The binder covers the edge of a β-sheet on its target, a UspA domain-containing protein from Alcaligenaceae, together with a neighboring helix and loop. A sheet edge offers backbone hydrogen bonds to any strand that lines up with it, and this 70-residue minibinder lays its first strand there while its two helices reach the surface alongside. Every structure and every effect on binding described here comes from a predictive model, not from measurement.

Target sequence: MKRILIPVDGSQHAVHAVRAMLQARGYDPVERVELLTVQIPLQAGKIGRGLSQADIDAYHQEEGQAALREASALLTEAGVPFGQRVETGATAETIARVAAEIDADEIFMGTRGLGSASALFMGSVATKVLHLTALPVTLVK

Starting binder: QPVPPGYRILLLRVIGENGRSHAFRALVPTWKAVKERAAKLSPEERRRLRAEYQRQLDRIVAEALARAAQ

Modelled complex:
């Protein structure tokens, strides 16, 4: 049985990657999925002294939960055990770190990231992840 | 089989729009090797090297996606 990390950013490309994983797993049981969203840190120094660290943390949690919502619903409907994780930091590095932390067997990612014609060129995140991990990576078009 | 110094095996699977899965293995430079080469270059030369490397990876992935679409 496999443990799969799926980074999601709230886009339909991320949802498509979850659907493709579910369709490809008809004969190979999935033990657990970890859904991960990585939020880019809000720059508190540029905003001034009006925001506490607690305000910043709440913002990232709210944005992260929104990014996870549709993918989580798909896994729930499919009866697949899963966890959710909201992280803040450098996206590709965080993906590689979390994959190691959860002892993932592989990573599923969409090839169409945050941008129009990006499906023909791997986004910088996917390219960096391919460099940072020795795990099998599945790219979903 | 031995992997040349400064290289590693990229383990890649691609699921195309038709749902078909194809597994690929490719020999690519390690990030360490890329950084060491870049460290000896001017900023302009570094940008060209990174662009060249990015294009190489994009071609590998594009080939994999094209085969998965068949």

Each trial makes one or more swaps in the best design so far and is judged against that design.

Trial 1 makes V61A in the binder's second helix, where Val61 rests against target Met122 and Leu139. Predicted binding is essentially unchanged, and the swap is not kept. Alanine still reaches Met122 but loses Leu139, which suggests that this particular contact contributes little in the starting design.

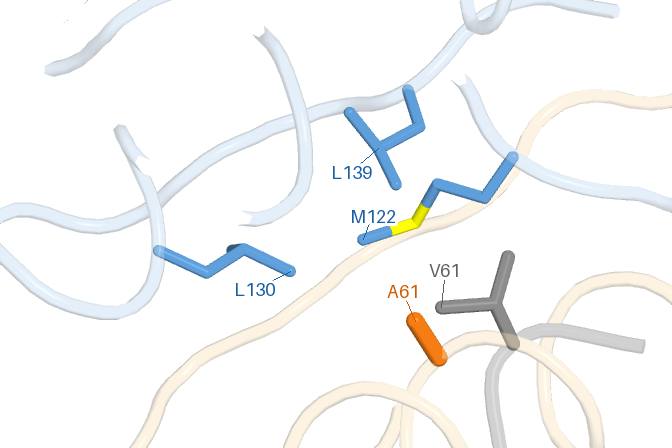
V61A beside target Met122, Leu130 and Leu139, with the old side chain in gray, the new one in orange and target residues in blue. In every panel, a dashed line is a polar contact in that particular model; the text counts only contacts that most of the models share.

Trial 2 is R13K/L57V. On the binder's first strand, Arg13 forms a salt bridge with target Glu106, hydrogen-bonds to target Thr138, and pairs its backbone with target Val137 and Leu139. Binder Leu57, in the second helix, touches target His131. Predicted affinity holds about level, so the starting design stays. Lysine keeps the backbone pairing but loses the salt bridge and the Thr138 hydrogen bond, valine still meets His131, and binder Ile15 loses contact with target Val140. The strand pairing may matter more than arginine's polar contacts.

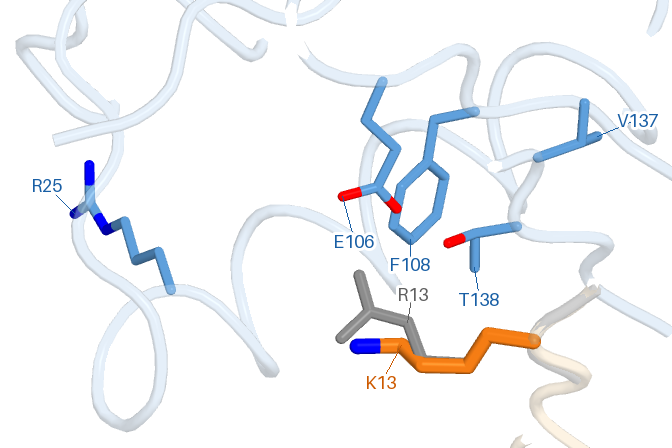
R13K near target Glu106, Phe108, Val137 and Thr138.

In trial 3, R13M alone replaces that arginine, the partner of target Glu106 and Thr138, with an uncharged side chain. The swap is computed to be roughly neutral and is set aside. Methionine lies against Thr138 and retains the backbone bonds, while binder Asp58 gains a hydrogen bond to target Thr127. The salt bridge again looks dispensable, as is common when water competes for both charges.

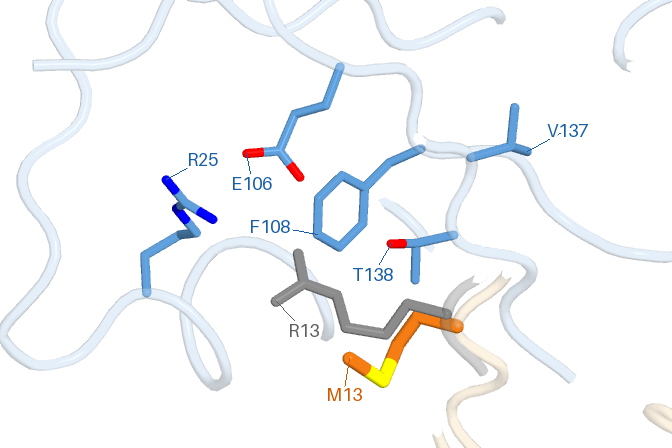
R13M with target Arg25, Glu106, Phe108 and Thr138.

Trial 4 combines I15R/E17W. Binder Ile15 touches target Thr138 and Val140 and pairs its backbone with target Leu139 and Lys141. In the following loop, binder Glu17 forms a salt bridge with target Arg112 and leans on Lys141. Predicted affinity falls, and both swaps are dropped. The model cannot place this variant reliably, so its contacts are unknown, and the trial cannot tell which swap is responsible.

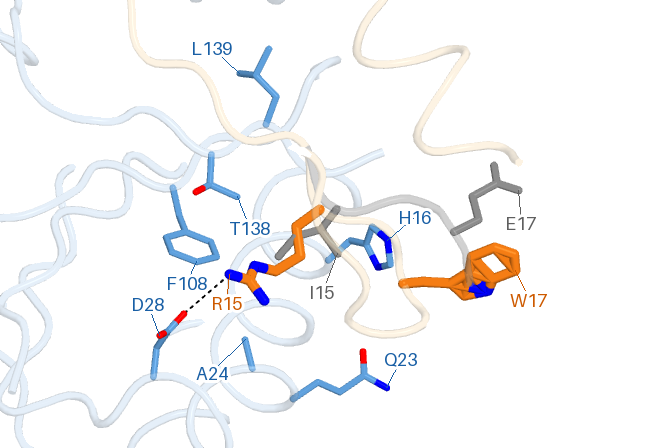
I15R/E17W with target residues including Ala24, Phe108, Thr138 and Leu139.

Trial 5 brings R8P to the binder's first strand, where Arg8 hydrogen-bonds to the backbone of target Leu130. Predicted binding is reduced, and arginine stays. No dependable bound arrangement emerges. Losing the arginine's hydrogen bond is a plausible cause, and proline, with its constrained ring and missing amide hydrogen, may also disturb the strand.

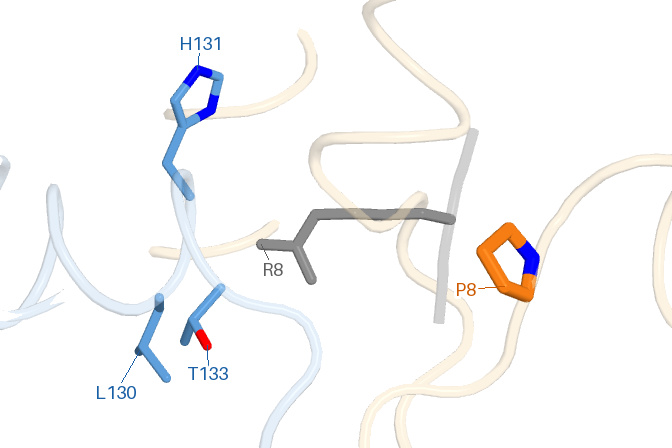
R8P beside target Leu130, His131 and Thr133.

Trial 6 tests L65R near the end of the binder's second helix, where Leu65 lies against target Lys141. The swap is computed to be unfavorable and is discarded. The binder's position becomes uncertain, but one reasonable inference is that a positive charge is a poor replacement for a hydrophobic group next to a lysine.

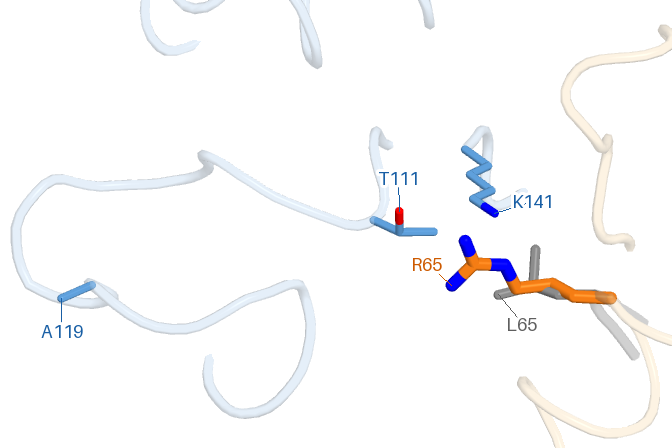
L65R near target Thr111, Ala119 and Lys141.

Trial 7, E17V, changes the binder's loop glutamate that pairs with target Arg112 and touches target Lys141. Predicted affinity hardly moves, so glutamate remains. Valine keeps the contact with Lys141 and gives up the salt bridge, which implies that this charge pair is not essential either.

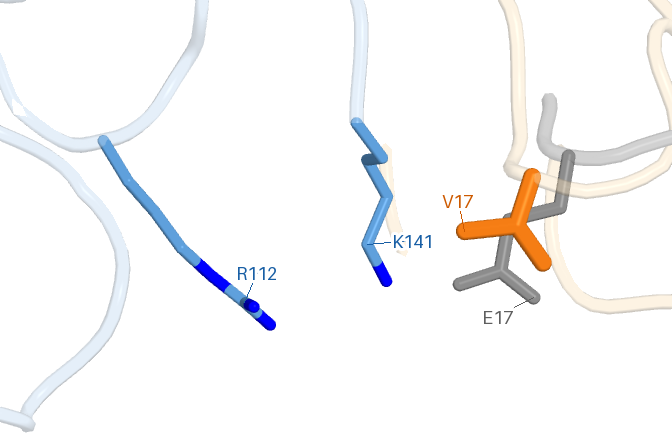
E17V with target Arg112 and Lys141.

Trial 8 makes I15Q, replacing the binder's strand isoleucine that sits against target Thr138 and Val140. Predicted binding is reduced, and the swap is rejected. The model gives no trustworthy picture of the complex. Glutamine is polar, as is the arginine of trial 4, so both results fit a preference for a hydrophobic side chain here. Isoleucine's branching close to the backbone also suits a strand.

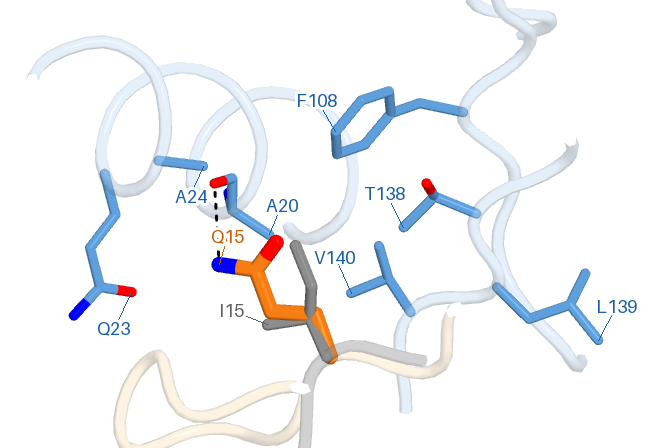
I15Q among target Ala20, Ala24, Phe108, Thr138 and Val140.

Trial 9 introduces V14K in the same strand, where binder Val14 only grazes target Leu139. Predicted affinity falls sharply, and valine is retained. The variant has no well-defined placement, and so faint a contact does not explain so large a loss. Side chains alternate between the faces of a strand, so Val14 points away from its two neighbors and may support the binder's own core, where a charge would be costly.

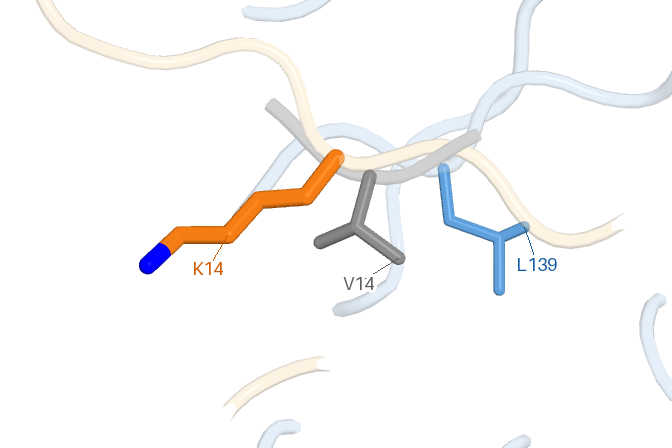
V14K near target Leu139, with the variant laid onto the earlier design's pose.

Trial 10 changes both binder helices with W31K/Y53L. Trp31 in the first and Tyr53 in the second each touch target His131. Predicted binding is improved, and this variant becomes the best design so far. Lys31 only brushes target His131 and Leu132, and Leu53 makes no lasting contact with the target. Elsewhere, binder Leu12 now meets target Leu130, and binder Asp58 hydrogen-bonds to target Thr127. Removing aromatic bulk may let the binder settle more comfortably, although neither swap can be credited alone.

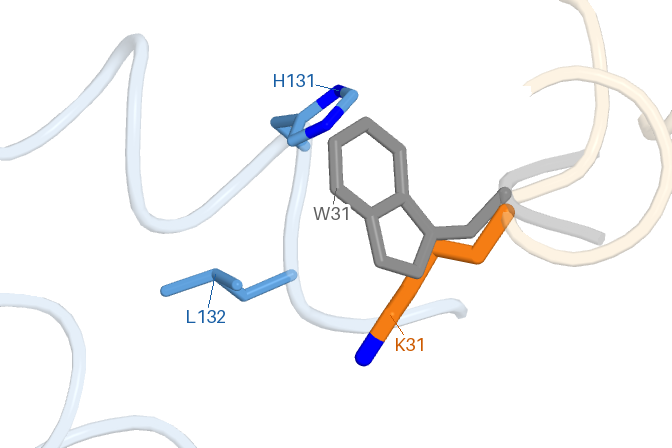
W31K beside target His131 and Leu132, with the old binder laid onto the new pose.

Trial 11 adds L11A/R13L to that design. Binder Leu11 rests on target Pro136 and pairs its backbone with target Val137, while binder Arg13 engages target Glu106 and Thr138. The pair is computed to be unfavorable and is not adopted. Both positions keep their backbone bonds and still touch Pro136 and Thr138, respectively, but arginine's polar contacts vanish and binder Leu12 loses target Leu130. The earlier tolerance at position 13 makes alanine's smaller surface a suspect, though this trial does not isolate it.

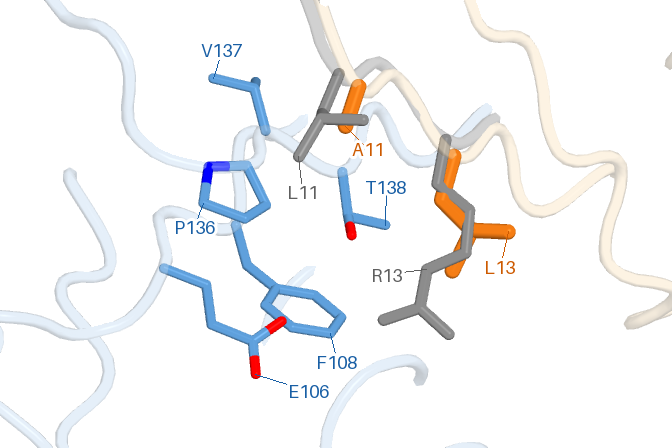
L11A/R13L with target Glu106, Phe108, Pro136, Val137 and Thr138.

Trial 12 reverses a charge with K35E in the binder's first helix, where Lys35 has no persistent contact with the target. Predicted binding is about the same, and lysine stays. Glutamate finds no partner on the target either, which probably explains why the sign of the charge matters so little.

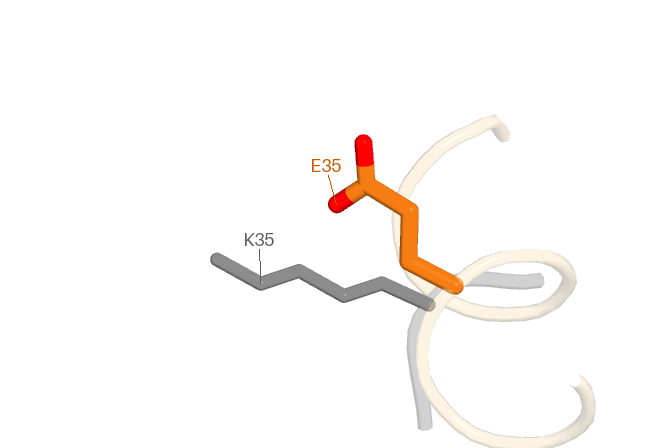
K35E on the binder, with no target residue close enough to be drawn.

Trial 13 makes L65F in the binder's second helix, where Leu65 now touches target Thr111 and Lys141. Predicted affinity rises substantially, and the swap is carried forward with W31K/Y53L. The ring lies against target Leu139 and Lys141. Binder Lys31, Val34 and Val61 gain contacts with target Leu132, His131 and Leu139, respectively, while binder Val14 loses touch with Lys141 and binder Asp58 loses its bond to target Thr127. A larger hydrophobic group probably fills this spot better and helps seat the helices, something the charged arginine of trial 6 would be ill suited to do.

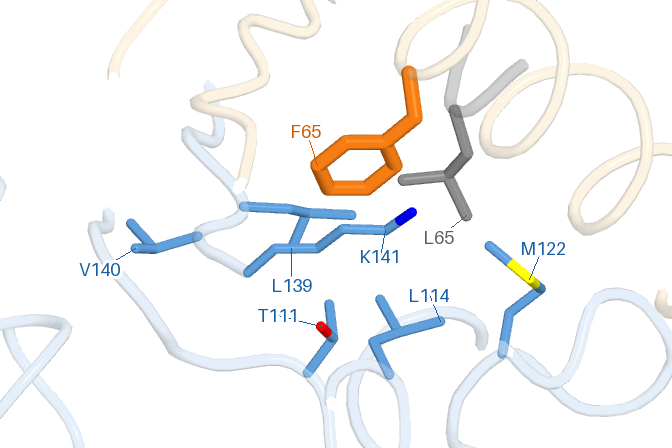
L65F among target Thr111, Leu114, Met122, Leu139 and Lys141.

Trial 14 places G16D at the end of the binder's first strand, where Gly16 has only a faint contact with target Lys141. The swap is computed to be favorable and joins the best design so far. Aspartate's contact is just as faint, so the contacts do not explain the gain. Longer-range attraction to the lysine could contribute, as could a backbone less flexible than glycine's.

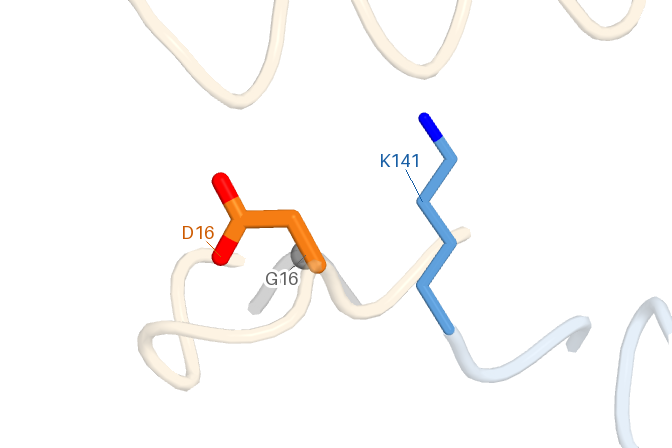
G16D beside target Lys141.

Trial 15 tries E17L in the adjoining loop, where binder Glu17 by now only skims target Lys141. Predicted affinity falls, so glutamate is kept. Leucine actually makes fuller contact with Lys141, a reminder that added contact need not help. Valine was tolerated here in the starting design, so the cost may reflect leucine's shape or a loop that behaves differently after the intervening swaps.

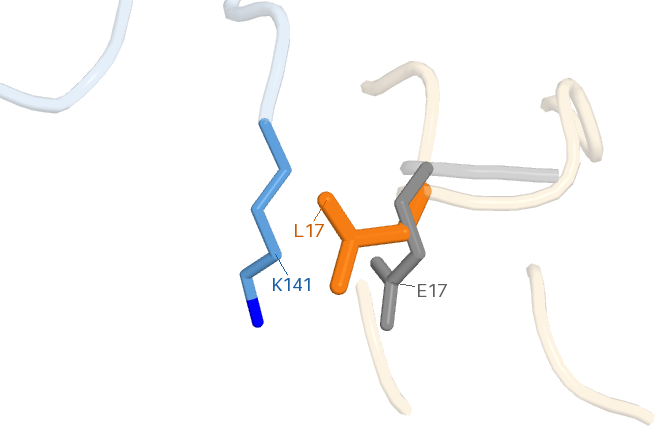
E17L next to target Lys141.

Trial 16 is Q54R in the binder's second helix, where Gln54 hydrogen-bonds to target Thr127. There is no appreciable change in predicted binding, and the swap is left out. Arginine preserves the hydrogen bond and also lies against target Ser124 and Thr127. The cost of ordering a long, flexible side chain may offset the extra contact.

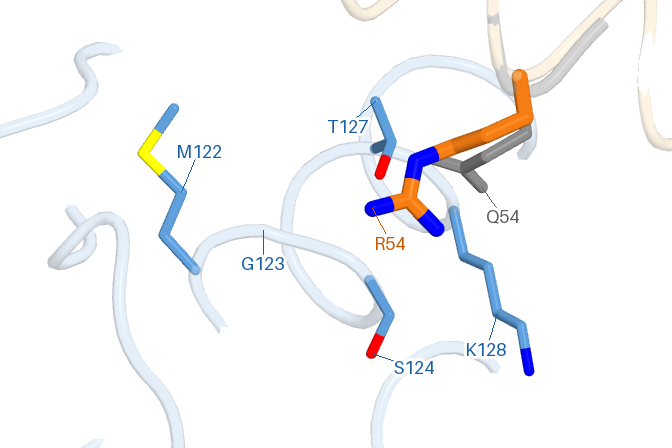
Q54R near target Gly123, Ser124, Thr127 and Lys128.

Trial 17 makes R8V. At this stage, binder Arg8 hydrogen-bonds to the backbone of target Leu130 and Thr133 and rests against target Ala134. Predicted binding is greatly reduced, and the swap is discarded. The model no longer settles on a bound position. Valine suits strands well, so this result and the earlier proline together point to the loss of arginine itself, whose long side chain can donate hydrogen bonds to carbonyls at the end of the target helix.

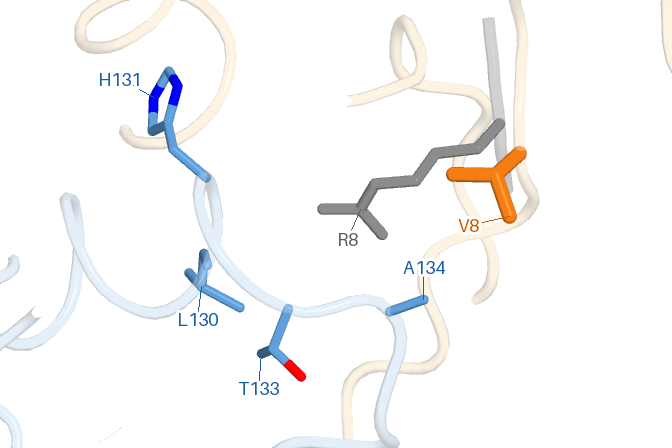
R8V with target Leu130, His131, Thr133 and Ala134.

Trial 18 exchanges isomers with L12I, at a binder strand position that contacts target Leu139. The swap is computed to be strongly unfavorable, and leucine remains. Isoleucine makes only glancing contact with target Leu130 and Val137. Binder Arg8 loses target Ala134, although binder Arg13 gains a hydrogen bond to target Thr138. The two isomers are similarly hydrophobic, so shape is the likely cause: branching nearer the backbone seems to spoil the fit against Leu139.

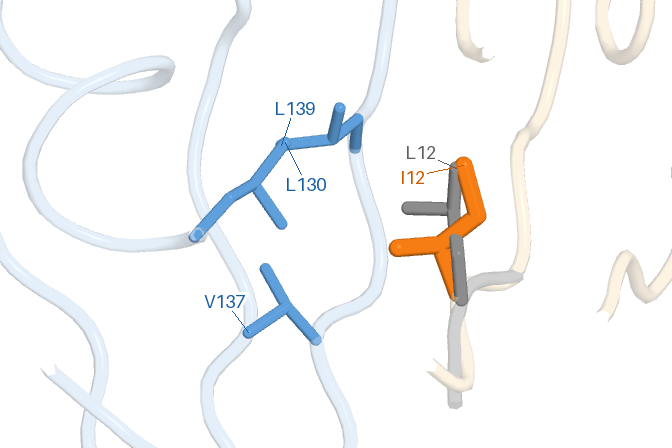
L12I among target Leu130, Val137 and Leu139.

Trial 19 tests V14H, replacing the binder valine that lightly brushes target Leu139. Predicted affinity falls steeply, and the swap is not kept. The complex cannot be modelled with confidence, so contacts offer no explanation. Histidine, like the lysine tried earlier, is larger and more polar than valine, consistent with a tight, nonpolar space that helps hold the binder's strand in shape.

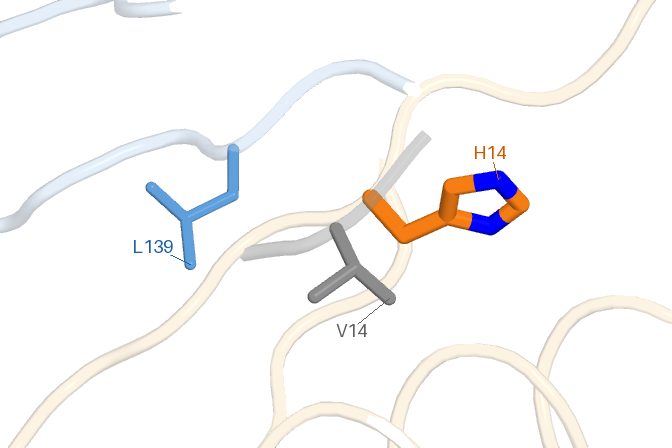
V14H beside target Leu139.

The best design overall carries G16D/W31K/Y53L/L65F, and its predicted binding is much stronger than that of the starting design, with a confidently modelled interface.

Final binder: QPVPPGYRILLLRVIDENGRSHAFRALVPTKKAVKERAAKLSPEERRRLRAELQRQLDRIVAEAFARAAQ

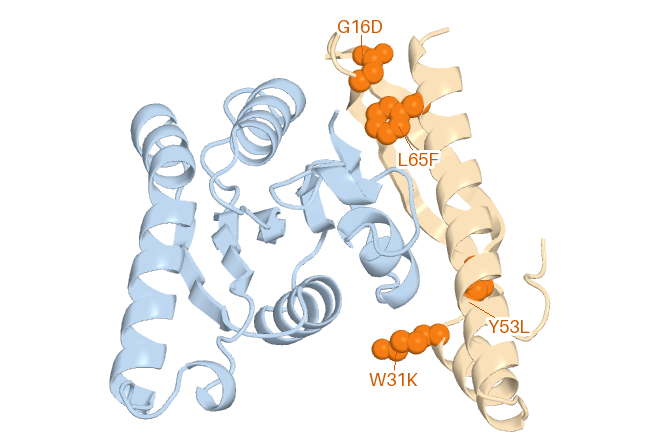
The whole final complex, with the target in pale blue, the binder in pale orange and the side chains that differ from the start as orange spheres.

Against this target, the predictions favor a binder strand whose positions 11, 13 and 15 pair through their backbones with target Val137, Leu139 and Lys141. Along that binder strand, they favor arginine at 8 to reach the backbone of target Leu130 and Thr133, leucine at 12 against target Leu139, a compact nonpolar residue at 14, and a hydrophobic one at 15 against target Thr138 and Val140. Binder Leu10 and Leu11 cover target Leu130 and Pro136, though neither is tested alone.

Beyond the strand's core, the predictions favor phenylalanine at binder position 65, against target Thr111, Leu139 and Lys141, and aspartate over glycine at binder position 16. Lysine and leucine, taken together, are preferred to the aromatic pair at binder positions 31 and 53, leaving binder Val34 and Leu57 to meet target His131. Binder positions 13, 35, 54, 57 and 61 each tolerate at least one alternative, and the starting salt bridges appear optional. The changes to avoid in the binder, by these predictions, are removing Arg8, putting isoleucine at 12, placing polar or charged side chains at 14 or 15, putting leucine at 17, and bringing a positive charge to 65.